# Fitting a minibinder to a DUF234 domain

A binder for this site had to cover a broad nonpolar surface, formed largely by helices, while accommodating the charged and polar groups around it. Burying hydrocarbon is favorable, but burying a polar group without a partner is costly. The target was a DUF234 domain-containing protein from Halobacteria, and the sequence used may represent only one domain.

Target sequence: RYGLNEPLFRFWFRYVYGQENKLAQLGDDAFEELIAPSFSDYMGQMFEIVCQNALPSLIPKTYHGIGYWWYKHHELDVVGLASDGTLVAGECKYTTRKMNEGDLADLERSAAQVDWTPPEGGKPTYHYCCFARSGFSDGLQAVAEERSDVSLFTPNDIVKE

Starting binder, 77 residues: DMSLDPFFVLGVDEDHNVKAPGAGSNMALLLRFNGKAYLFVDDPDTDKVTKFTYDLSDPEDRKKYRKLKRDLELFNQ

Predicted structure:
Amino acid sequence: RYGLNEPLFRFWFRYVYGQENKLAQLGDDAFEELIAPSFSDYMGQMFEIVCQNALPSLIPKTYHGIGYWWYKHHELDVVGLASDGTLVAGECKYTTRKMNEGDLADLERSAAQVDWTPPEGGKPTYHYCCFARSGFSDGLQAVAEERSDVSLFTPNDIVKE
Amino acid sequence: DMSLDPFFVLGVDEDHNVKAPGAGSNMALLLRFNGKAYLFVDDPDTDKVTKFTYDLSDPEDRKKYRKLKRDLELFNQ
Repeated sequence: RYGLNEPLFRFWFRYVYGQENKLAQLGDDAFEELIAPSFSDYMGQMFEIVCQNALPSLIPKTYHGIGYWWYKHHELDVVGLASDGTLVAGECKYTTRKMNEGDLADLERSAAQVDWTPPEGGKPTYHYCCFARSGFSDGLQAVAEERSDVSLFTPNDIVKE
Repeated sequence: DMSLDPFFVLGVDEDHNVKAPGAGSNMALLLRFNGKAYLFVDDPDTDKVTKFTYDLSDPEDRKKYRKLKRDLELFNQ
């Protein structure tokens, strides 16, 4: 239920595997013909990996695991399973669109579907993270100011120490 | 032999100079593959991916690549 996060294997399987002859024939044109049409989607996936890797610095905890999660129609771009019993759940958007309250609501619904029992038993405590290239609606910013279990991050936050 | 590394940049100009991350940063991927290096810079505002290519067997390109990589790593510490 947790996916592979290795960017190199994702690139290889998406663009190289099963197409070696076609890539060899196209040469330098291969990037324009085979790679460029879907590269924005690939970059969105890479943004998720960057956010996953930044999570321990942004939300300092001891994590048993950090990764991508999916089940049926639910997805979490970031899930961190912390030893203190916190499930950190994140949504990533590398687009021109601001994330809003609806995105947070969807994130909360998806996080509730993760079948994880904390080390000390019982139910997890939840912390929600929103990672957006282009920022957040005024409504979502107000929610994060009122709720201590919601954090909002932009690329500037990710690159800061 | 293949490597793929992500970075944030404000941009990369036509002289291959890296602008340090800031407001409105874009993601860049540095790919090393088969004796070449490629920098892809994805700008969602223009819906355009800019590509820079370096032939690592060419000493001039190798020098440009080493400077680019150093700047990328420095700005993304």

Every structure and binding effect described here was computed rather than measured. In each round, substitutions were made in the best design so far, called the parent.

## 1. Positions 28, 44 and 49

Changing A to S at position 28, P to V at 44 and V to M at 49 left a weaker predicted binder, and the parent stayed. Originally, binder A28 had grazed target M43, P44 had rested on target Y94 and R133, and V49 on target F39. The variant could not be placed reliably, so the cause remained open.

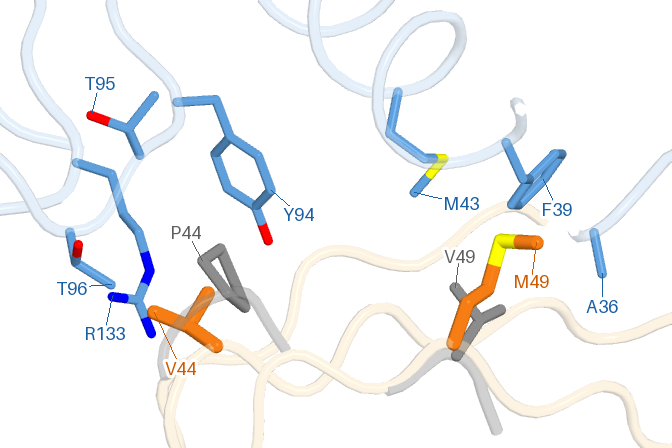
P to V at 44 and V to M at 49, overlaid on the parent's pose near target F39, Y94 and R133, with old side chains gray, new ones orange and target residues blue. The close-ups each come from a single predicted structure, whose polar contacts are dashed; some don't hold up in repeat predictions, and the text doesn't count them.

## 2. Positions 24 and 26

With G to Y at position 24 and N to Y at 26, the binder appeared to fall far below the parent, which was retained. Binder G24 had brushed target R133, and N26 had hydrogen-bonded to it. No dependable complex emerged, but two bulky rings may have crowded this polar contact.

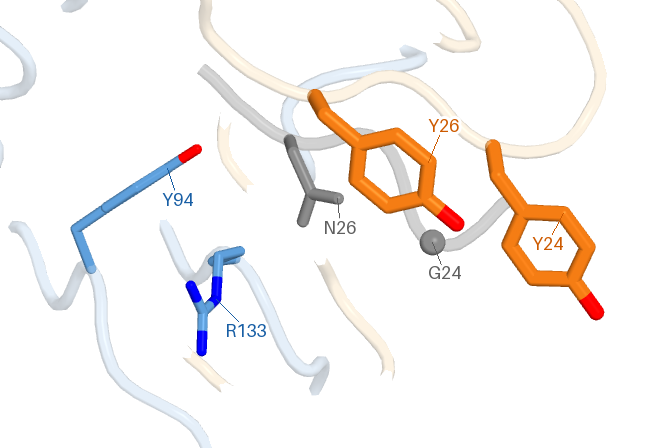
G to Y at 24 and N to Y at 26, beside target Y94 and R133.

## 3. Position 44

According to the model, P to V at position 44 alone increased binding, giving a new parent. The valine kept proline's contacts with target Y94 and R133 and added T95. Binder D42 exchanged its backbone hydrogen bond to target Y94 for one through its side chain, while binder D43 lost its salt bridge to R133. Better packing or a freer backbone plausibly outweighed that loss.

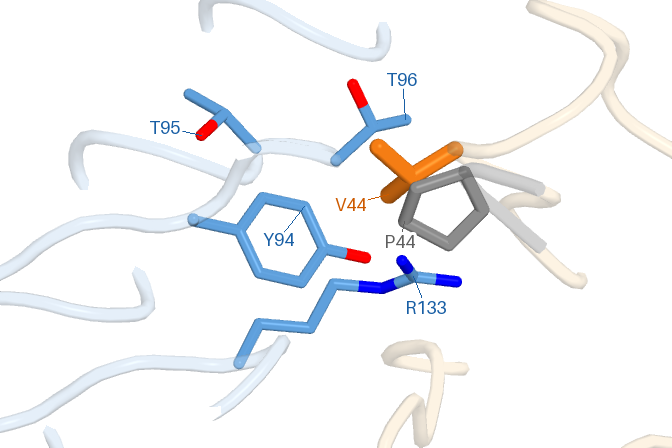
P to V at 44, near target Y94, T95 and R133.

## 4. Positions 42 and 44

For D to Y at position 42 with V to A at 44, the prediction was a large loss of affinity, and both were discarded. Binder D42 had touched target F39 and M43 and hydrogen-bonded to Y94. Enlarging it may have broken that bond, while alanine offered less surface than valine, but the variant's placement was too uncertain to tell.

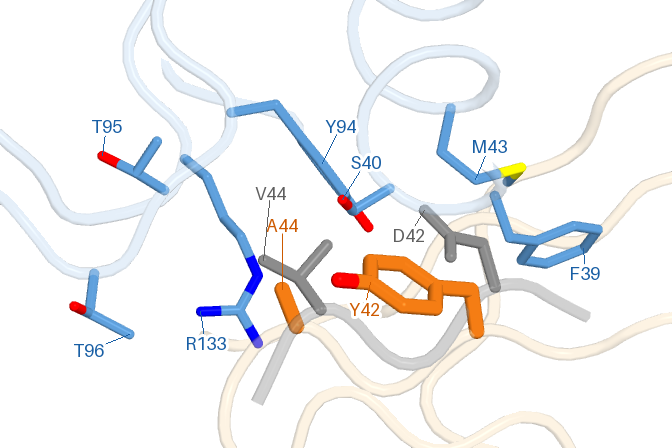
D to Y at 42 and V to A at 44, near target F39, M43, Y94 and R133.

## 5. Position 21

P to L at position 21 left a much weaker predicted binder, with no trustworthy pose, and was dropped. Binder P21 had only skimmed target N156 and V159, so lost contacts hardly explained the result. Its rigid ring may have shaped the binder's loop.

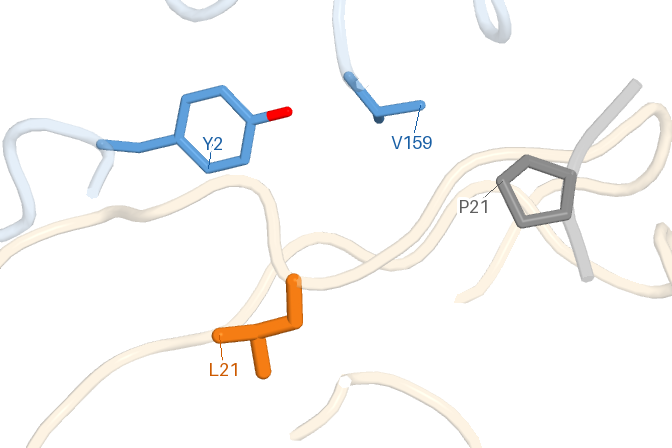
P to L at 21, overlaid on the parent's pose near target Y2 and V159.

## 6. Positions 3 and 76

With S to T at position 3 and N to F at 76, the binder appeared roughly to match the parent, which stayed. Binder residue 3 still grazed target L8, and residue 76 still lay against target V159. Binder F33 gained target W12 while binder S25 lost target P155, possibly an even trade.

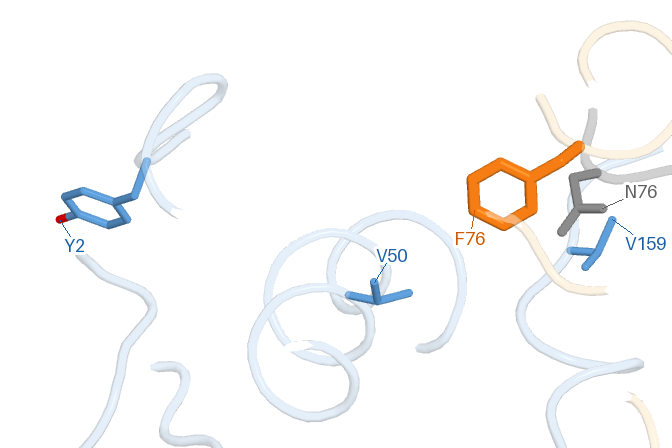
N to F at 76, near target V50 and V159.

## 7. Positions 23 and 49

In the model, A to D at position 23 with V to M at 49 increased binding, and both were carried forward. Binder residue 23 had no stable contact before or after. At 49, valine had touched target F31 and F39, whereas the longer methionine lay along E32, A36 and F39. Binder L31 and F33 also gained target F31, and binder K36 formed a salt bridge with target D28. Methionine's reach was a plausible contributor, though it was not isolated.

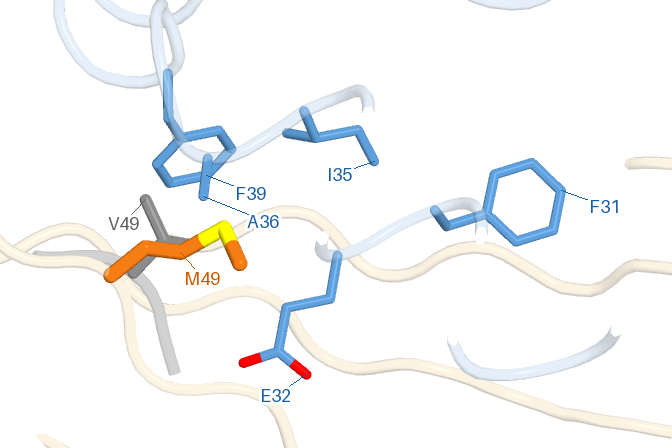
V to M at 49, among target F31, E32, A36 and F39.

## 8. Positions 6, 29 and 33

For P to I at position 6, L to V at 29 and F to M at 33, the prediction was a gain of affinity, and all three entered the parent. Binder residue 6 moved from target V50 to P7 and M46. Residue 29 kept target M43 but released Y42, and residue 33 stayed on target F31. The nonpolar surfaces perhaps fitted better together, with valine and isoleucine also suiting the binder's strands.

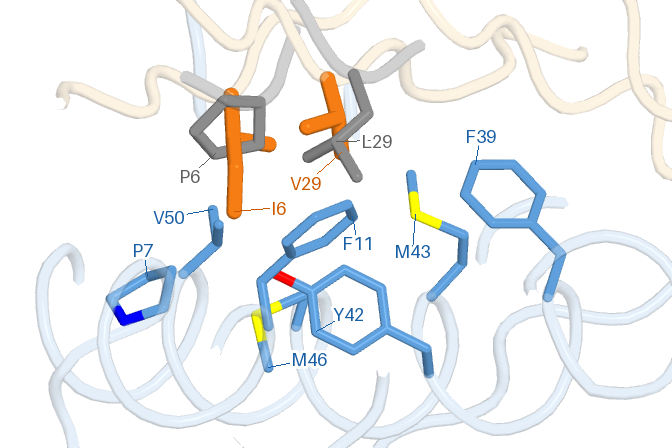
P to I at 6 and L to V at 29, near target P7, Y42, M43 and M46.

## 9. Positions 6 and 49

I to F at position 6 with M to V at 49 left a weaker predicted binder, and neither was kept. The phenylalanine added target Y42 to P7 and M46. Valine, however, held only target F39, where methionine had also covered E32, I35 and A36. Binder L4, S25 and F40 lost contacts too. Either the shorter reach or the bulkier ring could have been responsible.

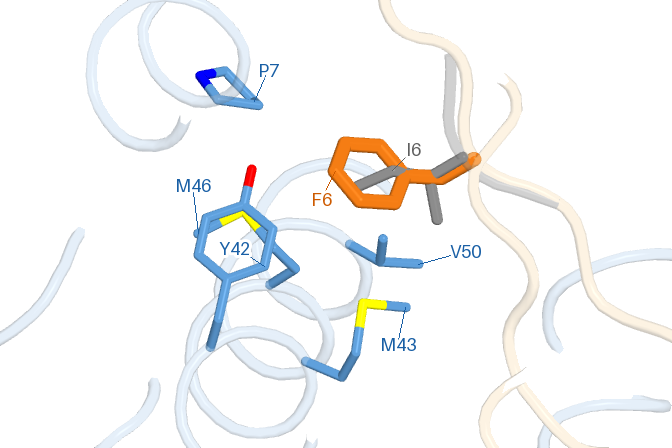
I to F at 6, near target P7, Y42 and M46.

## 10. Position 51

With K to P at position 51, the binder appeared to underperform the parent, so lysine stayed. Contact at this position shifted from target E32 to F31, while binder M33 and Y38 lost F31 and binder M49 gained it. Proline lacks both lysine's charge and a backbone amide hydrogen, so it may have disturbed the strand and its neighbors.

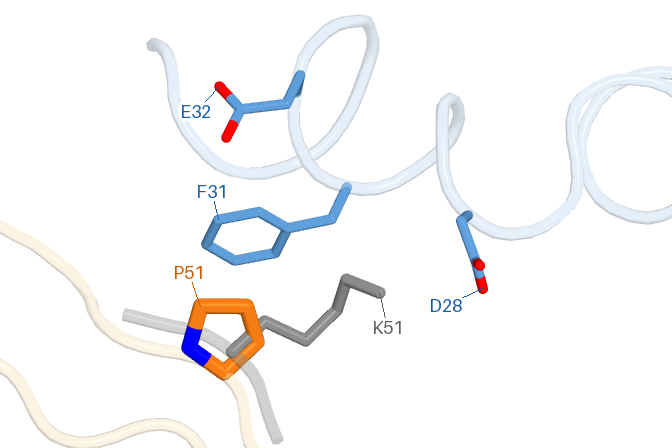
K to P at 51, near target D28, F31 and E32.

## 11. Positions 8, 28 and 49

By the model's estimate, F to Y at position 8, A to L at 28 and M to V at 49 sharply decreased binding, and the parent stood. Binder F8 had nestled among target F47, V50, P155, I158 and V159, a poor environment for a hydroxyl. Leucine might also have crowded target M43, and valine shortened the reach at 49. Without a credible pose, these possibilities could not be separated.

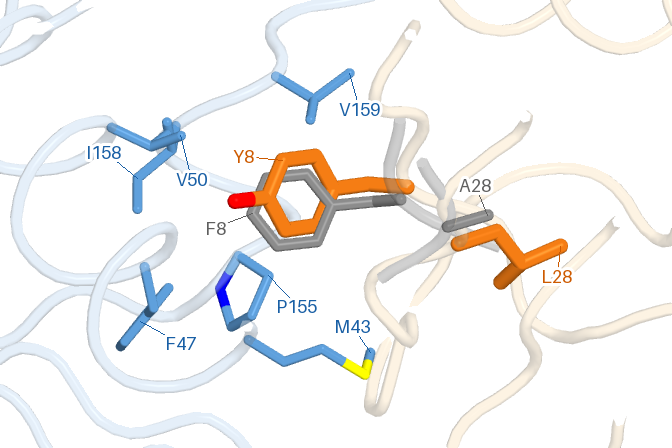
F to Y at 8 and A to L at 28, near target M43, F47, V50 and I158.

## 12. Positions 23, 33 and 38

For D to H at position 23, M to V at 33 and Y to H at 38, the prediction was a large loss of affinity, and none was retained. Binder residue 23 still only brushed target N156, and residue 33 lost target F31. Residue 38 gave up F31 and a hydrogen bond to target D28, touching L26 instead. Binder K51 picked up D28 and F31, apparently without compensating.

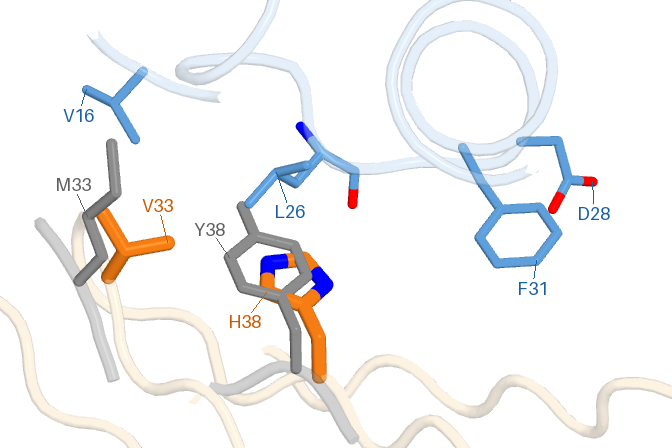
M to V at 33 and Y to H at 38, near target L26, D28 and F31.

## 13. Positions 4, 24 and 44

L to W at position 4, G to E at 24 and V to T at 44 left a far weaker predicted binder, which was set aside. Binder residue 4 abandoned target P7, L8 and F11 for W12. Residue 24 traded a backbone hydrogen bond to target R133 for a salt bridge, and T44 hydrogen-bonded to target Y94. The new polar links perhaps could not repay the disturbed nonpolar packing.

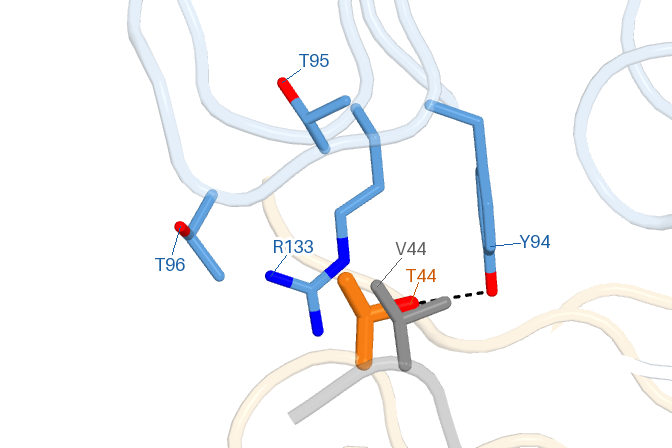
V to T at 44, near target Y94, T95 and R133.

## 14. Positions 24 and 40

With G to A at position 24 and F to L at 40, the binder appeared to outbind the parent and replaced it. Binder A24 preserved the backbone hydrogen bond to target R133 and may have steadied the loop. Binder L40 kept target F31 and F39 but exchanged I35 for F11. Binder M49 and K51 also settled onto target F31 as M33 left it, suggesting a shared repacking.

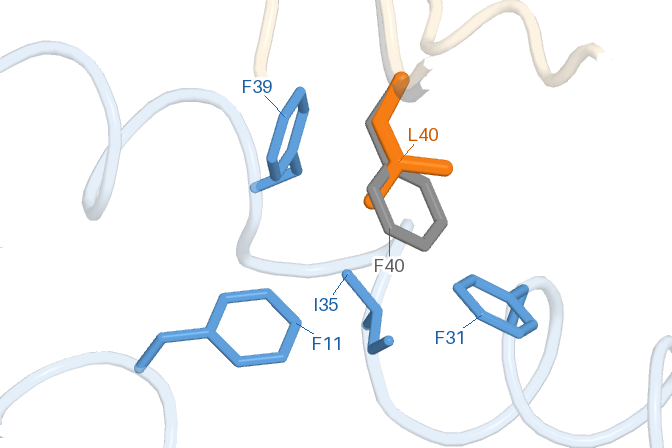
F to L at 40, among target F11, F31, I35 and F39.

## 15. Positions 24 and 51

In the model, A to P at position 24 with K to Y at 51 greatly decreased binding, and both were dropped. Tyrosine touched target F31, as lysine had. Binder P24 lost the backbone bond to target R133 and merely grazed P155, N156 and V159. Binder F8 also lost target I158, and P21 lost target V159, consistent with a distorted loop.

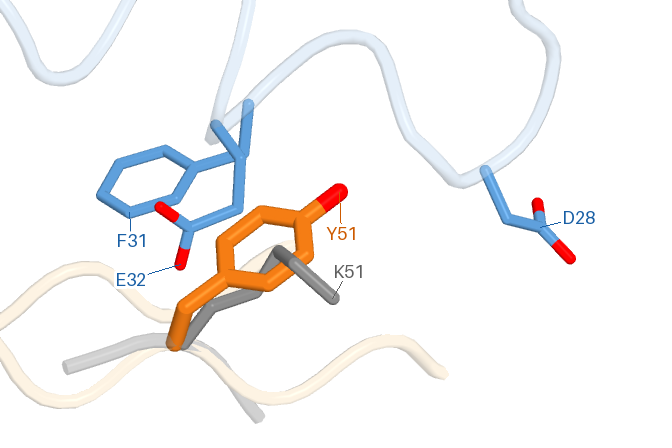
K to Y at 51, near target D28, F31 and E32.

## 16. Position 8

For F to Q at position 8, the prediction was a large loss of affinity, and phenylalanine stayed. Glutamine retained target P155 and V159 but lost F47, V50 and I158. The smaller, polar side chain probably left this hydrophobic pocket underfilled.

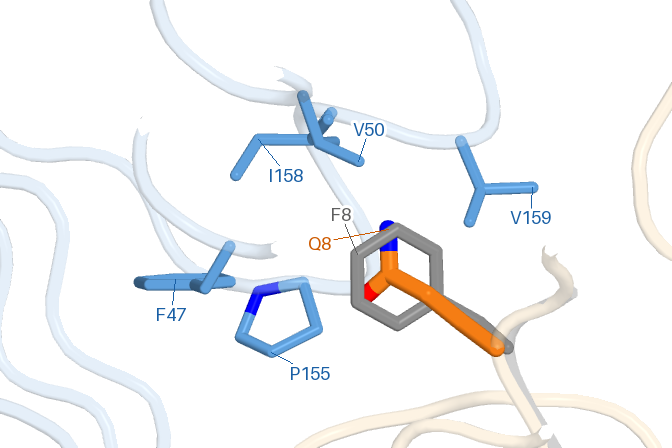
F to Q at 8, among target F47, V50, P155, I158 and V159.

## What the predictions favored

The best design came from round 14, with a confidently modelled interface and far better predicted binding than the start. It carried I6, D23, A24, V29, M33, L40, V44 and M49.

Final binder: DMSLDIFFVLGVDEDHNVKAPGDASNMAVLLRMNGKAYLLVDDVDTDKMTKFTYDLSDPEDRKKYRKLKRDLELFNQ

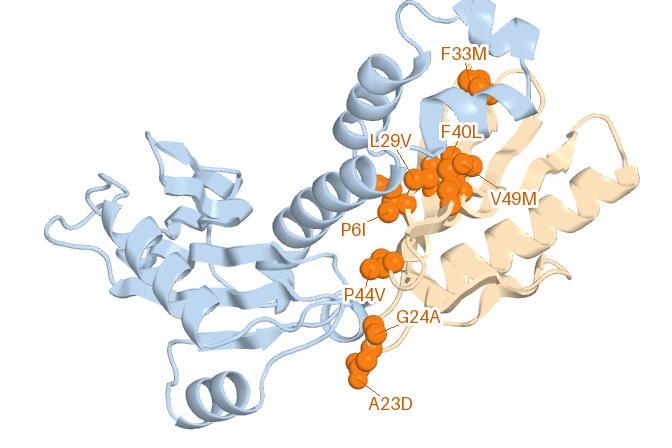
The whole final complex, with the target pale blue, the binder pale orange and side chains that differ from the start as orange spheres.

The predictions favored a continuous nonpolar face. Binder F8 supplied an aromatic ring to the pocket around target F47 and I158. Binder M2, L4 and I6 covered the patch around target P7, L8 and F11, while M27 and V29 met target M43. Binder L31, Y38, L40 and the long M49 enclosed target F31, the last two also reaching F39.

At the polar rim, the favored arrangement had binder A24, S25, N26 and D45 engaging target R133, with M27 and D42 hydrogen-bonding to target Y94 and the branched V44 packed alongside.

Single substitutions argued against glutamine at binder position 8, leucine at 21 and proline at 51. Combined substitutions argued, less conclusively, against large rings at 4, 24, 26 and 42, proline at 24, and shorter side chains at 38 and 49.